# Substitutions in an antibody Fv against a Pseudomonadota protein

The target is a Pseudomonadota protein annotated as RNA signal recognition particle.

Target sequence: MAYIDIFVAPVPSANREQYKKHCEIAAKLFKEYGAQDVVQCWGDDVPEGKVTSFPMAVKLKEGETVSSGWLIWPDKATRDAGMGKMMEDPRMQPDVNPMGFDGQRMIFGGFKNILES

Starting Fv, numbered sequentially along each chain: VH: QVQLVESGGGVVRPGRSLRLSCAASGFTFSNSSMNWVRQAPGKGLEWVAYIFYPTGSTYYRDSVKGRFTISRDDSKNTLYLQMNSLRTEDTAVYYCARNVYKKSKSGLWTSQMAVWGLGTTVTVSS VL: DIVMTQSPLSLSVTPGEPASISCRSSQSLEYLSWVTYLDWYLQKPGHSPQLLIYLASNRDSGVPDRFSGSGSGTEYTLKISRVEAEDVGVYYCMQNYIYPYTFGQGTKLEIK

Co-folded model of the target and the binder:
Amino acid sequence: MAYIDIFVAPVPSANREQYKKHCEIAAKLFKEYGAQDVVQCWGDDVPEGKVTSFPMAVKLKEGETVSSGWLIWPDKATRDAGMGKMMEDPRMQPDVNPMGFDGQRMIFGGFKNILES
Amino acid sequence: QVQLVESGGGVVRPGRSLRLSCAASGFTFSNSSMNWVRQAPGKGLEWVAYIFYPTGSTYYRDSVKGRFTISRDDSKNTLYLQMNSLRTEDTAVYYCARNVYKKSKSGLWTSQMAVWGLGTTVTVSS
Amino acid sequence: DIVMTQSPLSLSVTPGEPASISCRSSQSLEYLSWVTYLDWYLQKPGHSPQLLIYLASNRDSGVPDRFSGSGSGTEYTLKISRVEAEDVGVYYCMQNYIYPYTFGQGTKLEIK
């Protein structure tokens, strides 16, 4: 069964190009380490919410856009090894491949696939 | 038993070369990133060099860059440090250290220097 | 380079009493909210270093629960709730956030 990582990040809207460059490098590396798909999305129609929302979850500030995406892995073992390699890879060093956003407000989690249609 | 055993240390004069070896046993050597860390007499620990698995990319601290070369021979389960143009400030015990994946409380796997060799002593003196 | 500063550099503790070692970094070691790039090592007399705490607060396998790590940003602490004779040695913090990896100066722990 596929294993999915999902993330949501608050990105300064002015940093969209820097963020995209970061994501291109990261996507290449995720695939090298066994990810089947890497998808990156830029917020377009994201509700503000009342009780909760994507903006609330990442403490979105004025001048920022919600970004989201996912990684598809063939299984959890491949994902765990791949994530470990990503955390260690010199090409992902913060001064080599800067994200362009505050990583402290990014949310991230791993999910088991329980339904495919 | 997971083991790392360094060798090749000795006493040499400044400007000379030494090659350190780190023999690995008890684990799959080719799956591990490796480090060299040194400790001058009576001093603290100093990271020296790193070789990344799987790409073989290397990184060095500035004071040894261009003089030291980290390399590995996976068929022999051995890590090397070629030390050229040695200086008196390179005098230290040299440790090899293996990165091991550890699961954090947050659920992510990270890589830490969890397995260390016994060290080999390099003395550079005139 | 990220400078790691430990205090105290030497600590003398009565057996059974608590000990606390501080480590300060010249910049934040928090890149992602769930990852803090700060490890602690213990070097016992005559031995190689051993990993004690990783990512600020995670005890390595086989490390007694009297050891705990905490902190965020640029300020980190290693605590020993009840010091034992086997805890003697030099404690180092290390950042593995940005190359080159750098250690603190070490804190020597001795028994009174």
């Amino acid at each position: 069964m596929a294993y999915i990582d999902i993330f949501v990040a608050p990105v300064p809207s002015a940093n969209r190009e820097q963020y995209k460059k970061h994501c291109e490098i990261a996507a290449k590396l995720f695939k090298e380490y066994g990810a089947q798909d890497v998808v990156q999305c830029w917020g377009d129609d994201v509700p503000e919410g009342k009780v909760t929302s994507f903006p609330m979850a990442v403490k979105l500030k004025e001048g920022e856009t919600v970004s989201s995406g996912w990684l598809i892995w063939p299984d959890k073992a491949t994902r765990d090894a791949g994530m470990g390699k990503m955390m260690e890879d010199p090409r992902m060093q913060p001064d080599v491949n800067p994200m362009g956003f505050d990583g402290q407000r990014m949310i991230f989690g791993g999910f088991k696939n329980i339904l495919e249609s | 038993q997971v083991q790392l055993v360094e060798s090749g240390g000795g006493v040499v004069r400044p400007g000379r070369s030494l090659r350190l070896s780190c023999a690995a046993s008890g684990f799959t050597f080719s799956n591990s990133s490796m480090n060299w860390v040194r400790q001058a007499p009576g001093k603290g620990l100093e990271w020296v060099a790193y070789i990344f698995y799987p790409t073989g990319s290397t990184y060095y601290r500035d004071s040894v860059k261009g003089r030291f070369t980290i390399s590995r021979d996976d068929s022999k389960n051995t890590l090397y440090l070629q030390m050229n143009s040695l200086r008196t400030e390179d005098t230290a015990v040299y440790y090899c250290a293996r990165n091991v994946y550890k699961k954090s409380k947050s659920g992510l796997w990270t890589s830490q220097m969890a397995v260390w060799g016994l060290g080999t002593t390099v003395t550079v003196s005139s | 380079d990220i400078v790691m500063t430990q205090s105290p550099l030497s600590l003398s503790v009565t057996p059974g009493e608590p000990a606390s070692i501080s480590c300060r970094s010249s910049q934040s070691l928090e890149y992602l909210s769930w990852v803090t790039y700060l490890d602690w090592y213990l070097q016992k007399p005559g031995h190689s270093p051993q990993l004690l705490i990783y990512l600020a607060s995670n005890r390595d396998s086989g490390v007694p629960d009297r050891f705990s790590g905490s902190g965020s940003g640029t300020e980190y602490t290693l605590k020993i709730s009840r010091v034992e004779a086997e805890d003697v040695g030099v404690y180092y913090c290390m950042q593995n956030y940005i190359y080159p990896y750098t250690f603190g100066q070490g804190t020597k722990l001795e028994i009174k």

All structures and effects described here come from computation, and none has been measured experimentally.

## Design 1: heavy-chain L108Q

Heavy-chain L108Q, in CDR-H3, is predicted to be neutral. The leucine lies against target F108, whereas the glutamine meets target M87. Light-chain S33 also loses its hydrogen bonds to the backbone of target G103 and M106, a rearrangement with no apparent net cost. The starting design remains the running best.

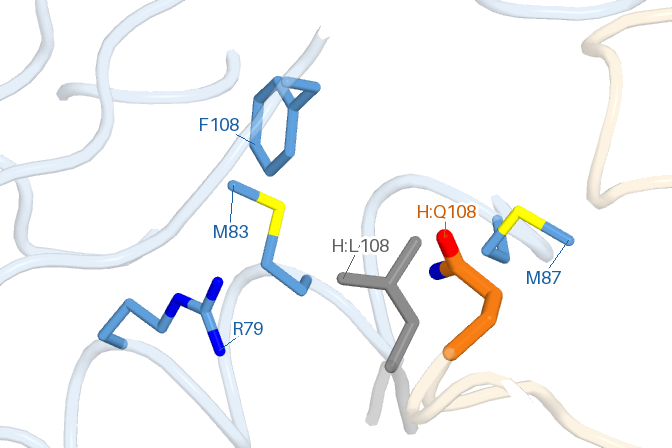
Heavy-chain L108Q, with the old side chain in gray, the new one in orange, and target R79, M83, M87 and F108 in blue. Only one of the repeated predictions is pictured each time, with dashes for its possible hydrogen bonds; the text counts only contacts that most of the models share.

## Design 2: heavy-chain F52Y, light-chain E30T and I98V

Combining heavy-chain F52Y with light-chain E30T and I98V is predicted to diminish binding. The CDR-H2 tyrosine still covers target E88, D89 and P90 and adds hydrogen bonds to target Y33 and D89. The threonine meets target Q104, and the valine trades target P94 for D95. However, binder backbone hydrogen bonds to target K85, G103 and Q104 disappear, which may outweigh the gains. None of the three is kept.

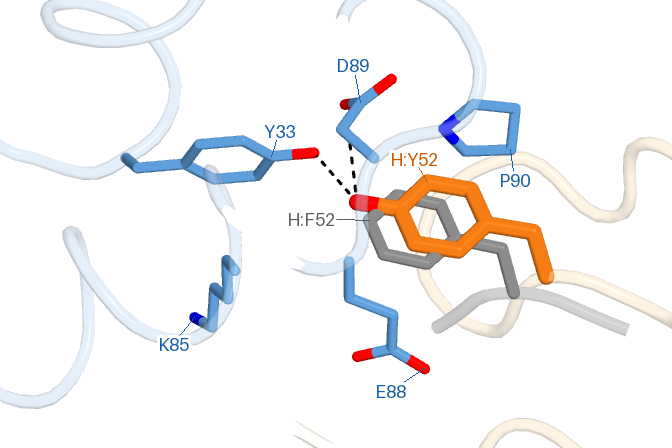
Heavy-chain F52Y beside target Y33, K85, E88, D89 and P90.

## Design 3: heavy-chain S33D, light-chain L32Y and Y99L

Heavy-chain S33D with light-chain L32Y and Y99L is predicted to be strongly deleterious and is discarded. The complex cannot be modelled reliably, leaving only the old contacts as clues. Heavy-chain S33, in CDR-H1, hydrogen-bonds to target E88, which an aspartate might repel. Light-chain L32 rests on target M99 and G103, and light-chain Y99 on target P90 and Q93, so altered packing could also contribute.

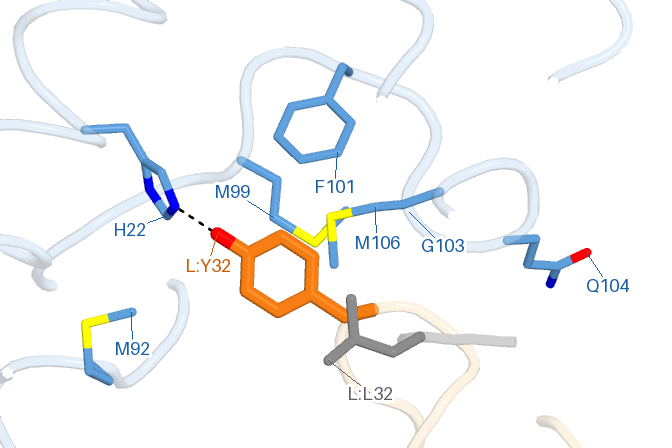
Light-chain L32Y with target M92, M99, G103, Q104 and M106.

## Design 4: light-chain I98A

The CDR-L3 substitution light-chain I98A leaves predicted binding about the same and is not retained. The isoleucine touches target P94 and the alanine touches target D95. Light-chain Y37 now reaches P94 and light-chain Y101 hydrogen-bonds to target Q93, so neighbours may compensate for the smaller side chain.

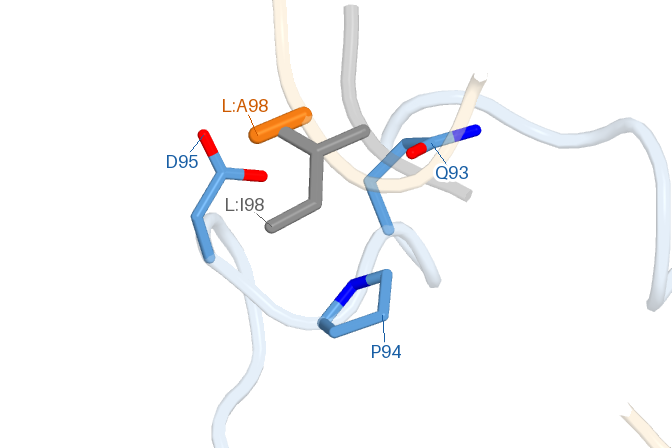
Light-chain I98A near target Q93, P94 and D95.

## Design 5: heavy-chain F52R, G107I and L108I

The design carrying heavy-chain F52R, G107I and L108I severely underperforms in silico and is dropped. No dependable binding geometry emerges. Arginine replaces a ring that covers target E88, D89 and P90, while the two branched isoleucines could constrain CDR-H3 near target R79 and F108. Either effect is plausible, and they cannot be separated here.

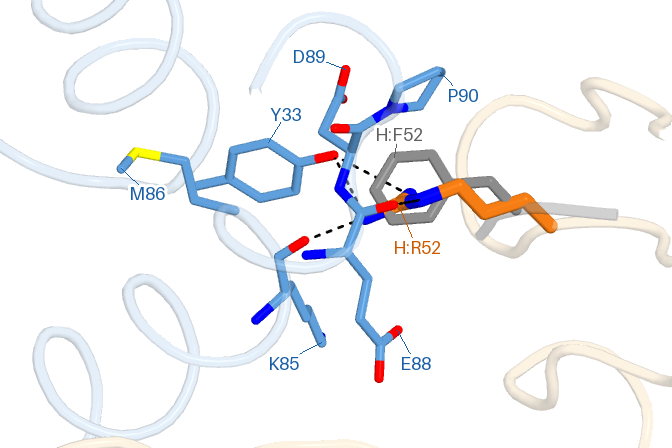
Heavy-chain F52R with target Y33, K85, E88, D89 and P90.

## Design 6: heavy-chain Y50E

Heavy-chain Y50E, in CDR-H2, is predicted to diminish binding sharply and is rejected. The tyrosine hydrogen-bonds to target E88, but with glutamate the Fv cannot be placed with confidence. A likely reason is that a hydrogen-bond donor gives way to a negative charge beside the target carboxylate, although losing the ring's bulk may also matter.

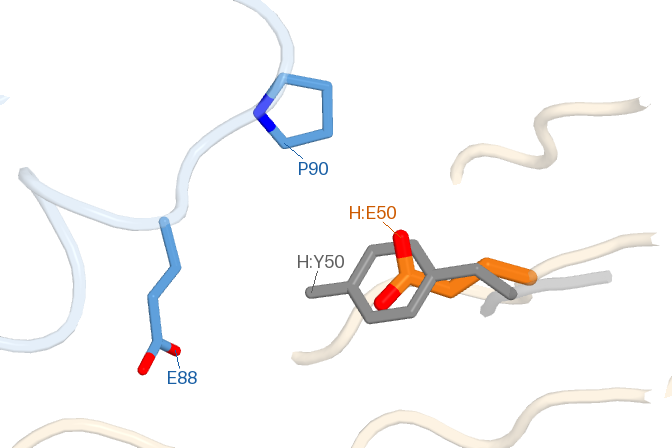
Heavy-chain Y50E with target E88 and P90.

## Design 7: light-chain Y99F

Light-chain Y99F, in CDR-L3, is predicted to be beneficial and gives a new running best. Phenylalanine preserves the packing against target P90 and Q93, and its backbone gains a hydrogen bond to Q93. Removing the hydroxyl may let the ring settle so that the main chain is better placed for this bond.

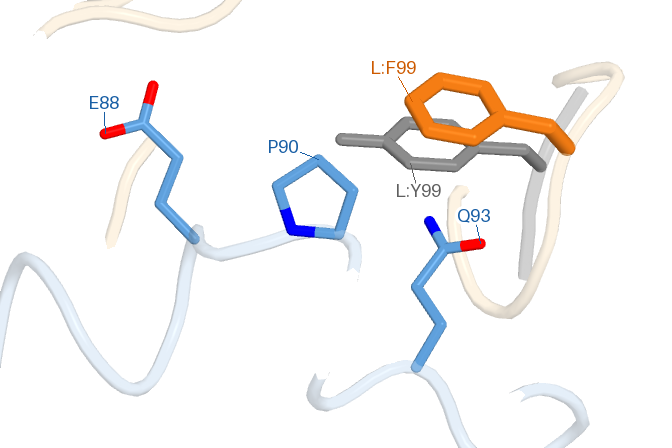
Light-chain Y99F beside target E88, P90 and Q93.

## Design 8: light-chain F99H

At the same position, light-chain F99H underperforms the running best in silico. Histidine retains the backbone hydrogen bond to target Q93 but loses the packing against target P90 and Q93. Together with the tyrosine result, this suggests that the site prefers a nonpolar ring. Phenylalanine stays.

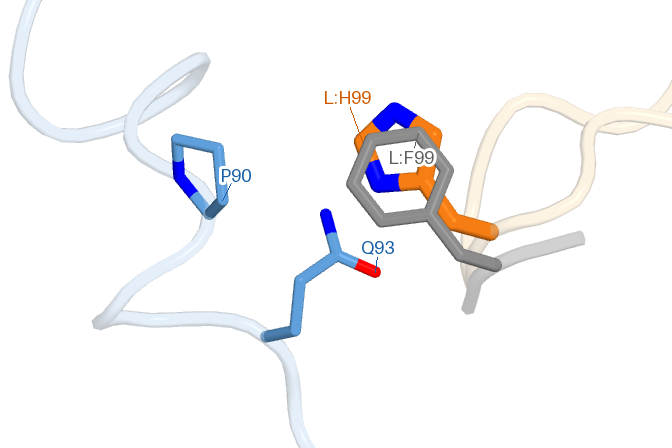
Light-chain F99H beside target P90 and Q93.

## Design 9: light-chain Y31M

A neutral effect is predicted for light-chain Y31M, in CDR-L1, so the tyrosine is kept. Its ring spans target P94 and M99, while methionine reaches only M99. Light-chain I98 shifts from target D95 to P94, which may fill the gap and keep this nonpolar patch covered.

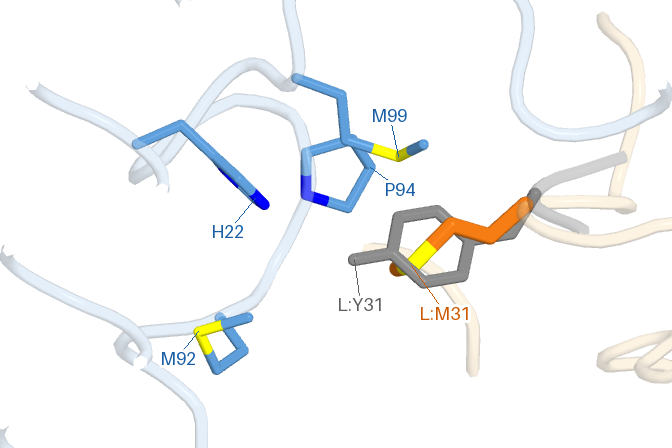
Light-chain Y31M among target H22, M92, P94 and M99.

## Design 10: heavy-chain S33H, light-chain Y31M and Y101L

Together, heavy-chain S33H and light-chain Y31M and Y101L are predicted to be deleterious, and the running best stands. Histidine preserves the hydrogen bond to target E88, but heavy-chain Y50 and Y53 lose their bonds to target E88 and K85, respectively. The methionine covers target P94 and M99, and the CDR-L3 leucine gives up a marginal contact with target Q93. Since Y31M alone is neutral, crowding by histidine or loss of the CDR-L3 ring seems the likelier cause.

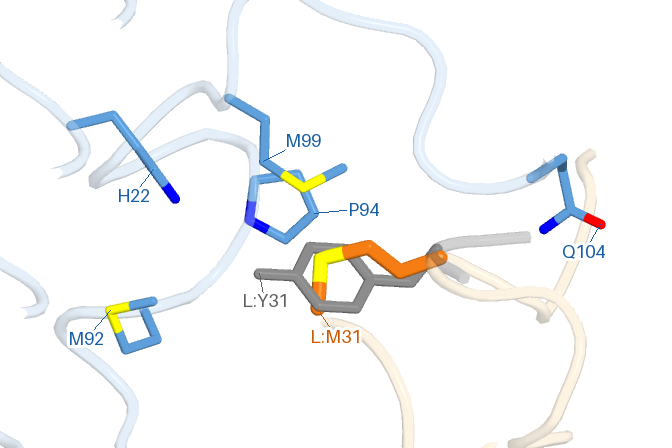
Light-chain Y31M with target H22, M92, P94, M99 and Q104.

## Design 11: light-chain E30D

Light-chain E30D is predicted to be neutral and is not adopted from this design. Both CDR-L1 side chains lie against target Q104 and carry the same charge, so the contact appears indifferent to shortening by one methylene.

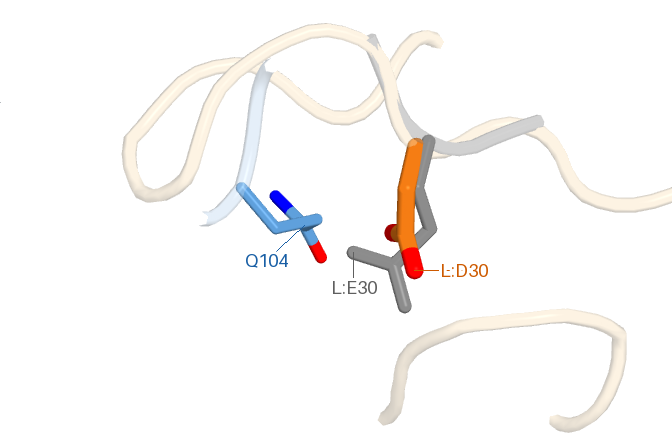
Light-chain E30D next to target Q104.

## Design 12: heavy-chain W109L

Heavy-chain W109L, in CDR-H3, is predicted to boost binding and joins light-chain Y99F in the running best. Both tryptophan and leucine rest against target D80, and heavy-chain Y53 and Y101 actually lose interactions with target K85. The contacts therefore do not explain the gain, although a smaller side chain may be easier for the loop to accommodate.

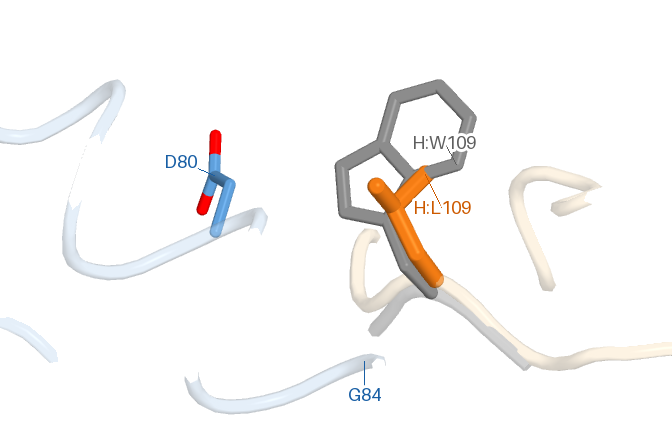
Heavy-chain W109L near target D80 and G84.

## Design 13: heavy-chain N31D and P54K, light-chain E30D

Heavy-chain N31D and P54K with light-chain E30D roughly match the running best in silico and are set aside. Heavy-chain position 31 makes no persistent target contact in either form. The CDR-H2 lysine meets target Y33 as the proline does, and light-chain D30 stays on target Q104. Heavy-chain Y50 and N99 lose hydrogen bonds to target E88, suggesting that this network has some redundancy or that new packing elsewhere compensates.

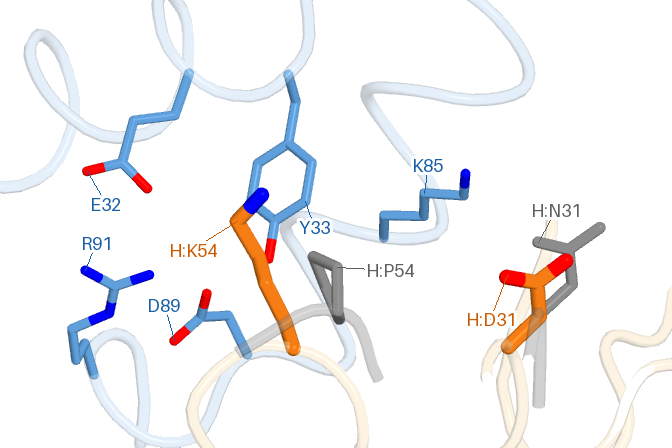
Heavy-chain P54K and N31D with target E32, Y33, K85, D89 and R91.

## Design 14: light-chain Y31D

Light-chain Y31D is predicted to diminish binding and is not kept. Aspartate retains the tyrosine's contact with target M99 but not with target P94. Methionine loses the same contact without penalty in design 9, so the cost here may come from placing a charge against a nonpolar surface.

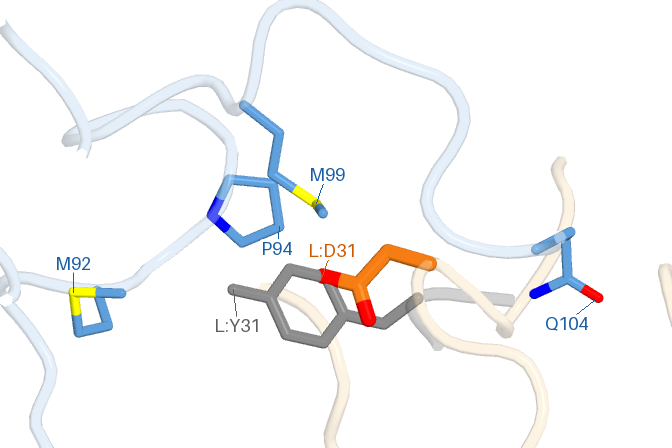
Light-chain Y31D among target M92, P94, M99 and Q104.

## Design 15: light-chain E30D, Y37W and N96S

The combination of light-chain E30D, Y37W and N96S outperforms the running best in silico, and all three are carried forward. In CDR-L1, light-chain Y37 only grazes target M87, whereas the larger tryptophan packs against it. Light-chain Y31 and L32 also close in on M87, and Y31 hydrogen-bonds to the backbone of target M92. The aspartate stays on target Q104, and light-chain position 96 has no lasting target contact before or after. Better enclosure of M87 is a plausible explanation, but Y37W is not tested alone.

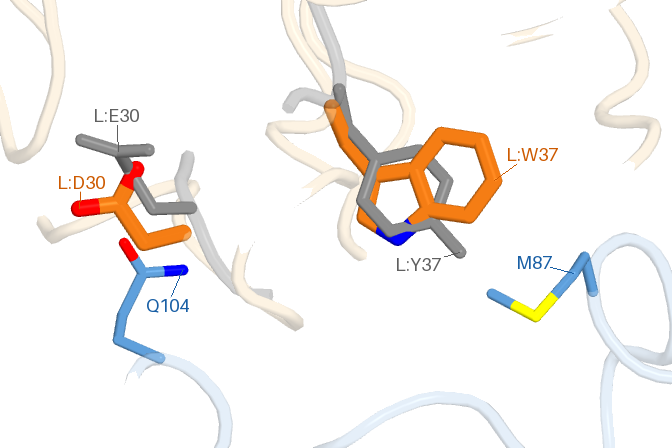
Light-chain E30D and Y37W with target M87 and Q104.

## Design 16: light-chain W37M

A deleterious effect is predicted for light-chain W37M, so tryptophan remains. Methionine fails to hold the contact with target M87, and light-chain L32 and heavy-chain T110 lose theirs as well. This supports the inference that a broad aromatic side chain helps organize the packing around the target methionine.

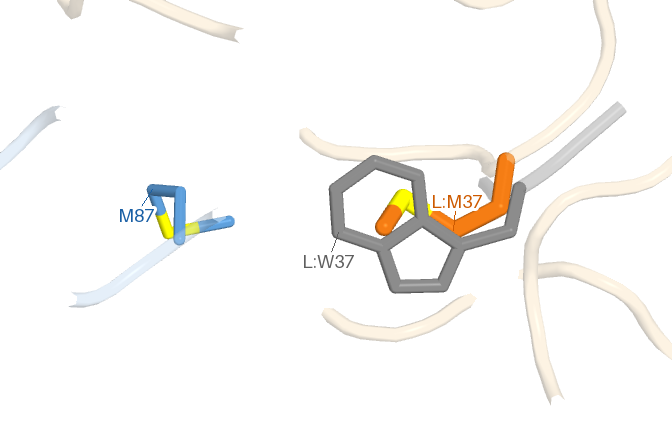
Light-chain W37M with target M87.

## Design 17: heavy-chain Y59W, light-chain D30N and S33D

Heavy-chain Y59W with light-chain D30N and S33D is predicted to diminish binding greatly and is discarded. The CDR-H2 tryptophan keeps the contact with target P90, and the asparagine adds a hydrogen bond to target Q104. Light-chain position 33 loses its backbone pairing with target G103, while light-chain Y31 loses its bond to target M92 and light-chain L32 leaves target M87. The G103 bond is also lost in the neutral design 1, so a wider disturbance of CDR-L1 may be responsible, though no single substitution can be blamed.

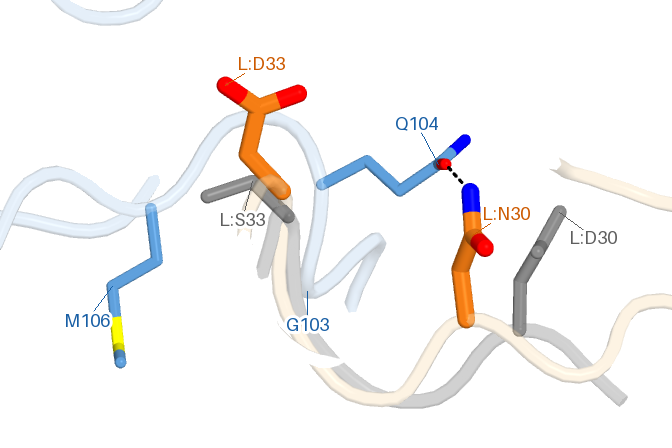
Light-chain S33D and D30N near target G103, Q104 and M106.

## Overall best design and target preferences

Design 15 ranks highest and far outperforms the starting design in silico, with a confidently modelled interface. It carries heavy-chain W109L and light-chain E30D, Y37W, N96S and Y99F.

Final sequence: VH: QVQLVESGGGVVRPGRSLRLSCAASGFTFSNSSMNWVRQAPGKGLEWVAYIFYPTGSTYYRDSVKGRFTISRDDSKNTLYLQMNSLRTEDTAVYYCARNVYKKSKSGLLTSQMAVWGLGTTVTVSS VL: DIVMTQSPLSLSVTPGEPASISCRSSQSLDYLSWVTWLDWYLQKPGHSPQLLIYLASNRDSGVPDRFSGSGSGTEYTLKISRVEAEDVGVYYCMQSYIFPYTFGQGTKLEIK

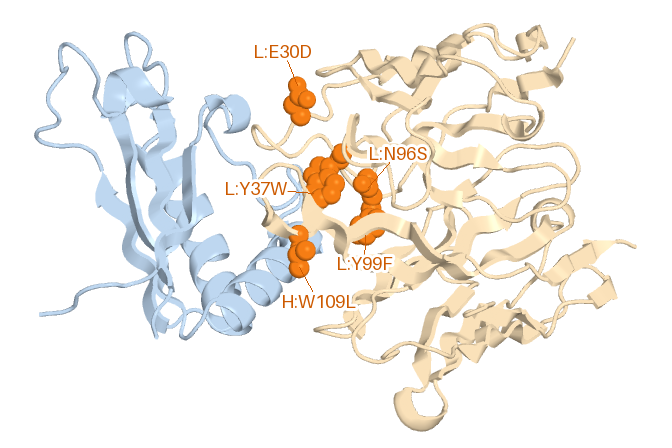
The whole final complex, with the target in pale blue, the binder in pale orange and side chains that differ from the start as orange spheres.

On the heavy chain, the predictions favor uncharged hydrogen-bond donors around target E88, supplied by S33, N99, Y101 and S111. The rings of heavy-chain F52 and Y59 cover target P90, and leucine is preferred to tryptophan at heavy-chain position 109.

On the light chain, they favor mainly nonpolar packing: phenylalanine at position 99 against target P90 and Q93, tryptophan at 37 against target M87, and tyrosine or possibly methionine at 31 against target M99. Light-chain L32 and S33 add backbone hydrogen bonds to target Q104 and G103. Light-chain position 30 accepts either acidic residue, and light-chain position 98 tolerates alanine.

The predictions disfavor acidic side chains beside target E88 or on the patch formed by target P94 and M99, a polar ring at light-chain position 99, and combinations that loosen CDR-L1 broadly. Extra side-chain hydrogen bonds are not expected to help when they come at the expense of surrounding packing and backbone contacts.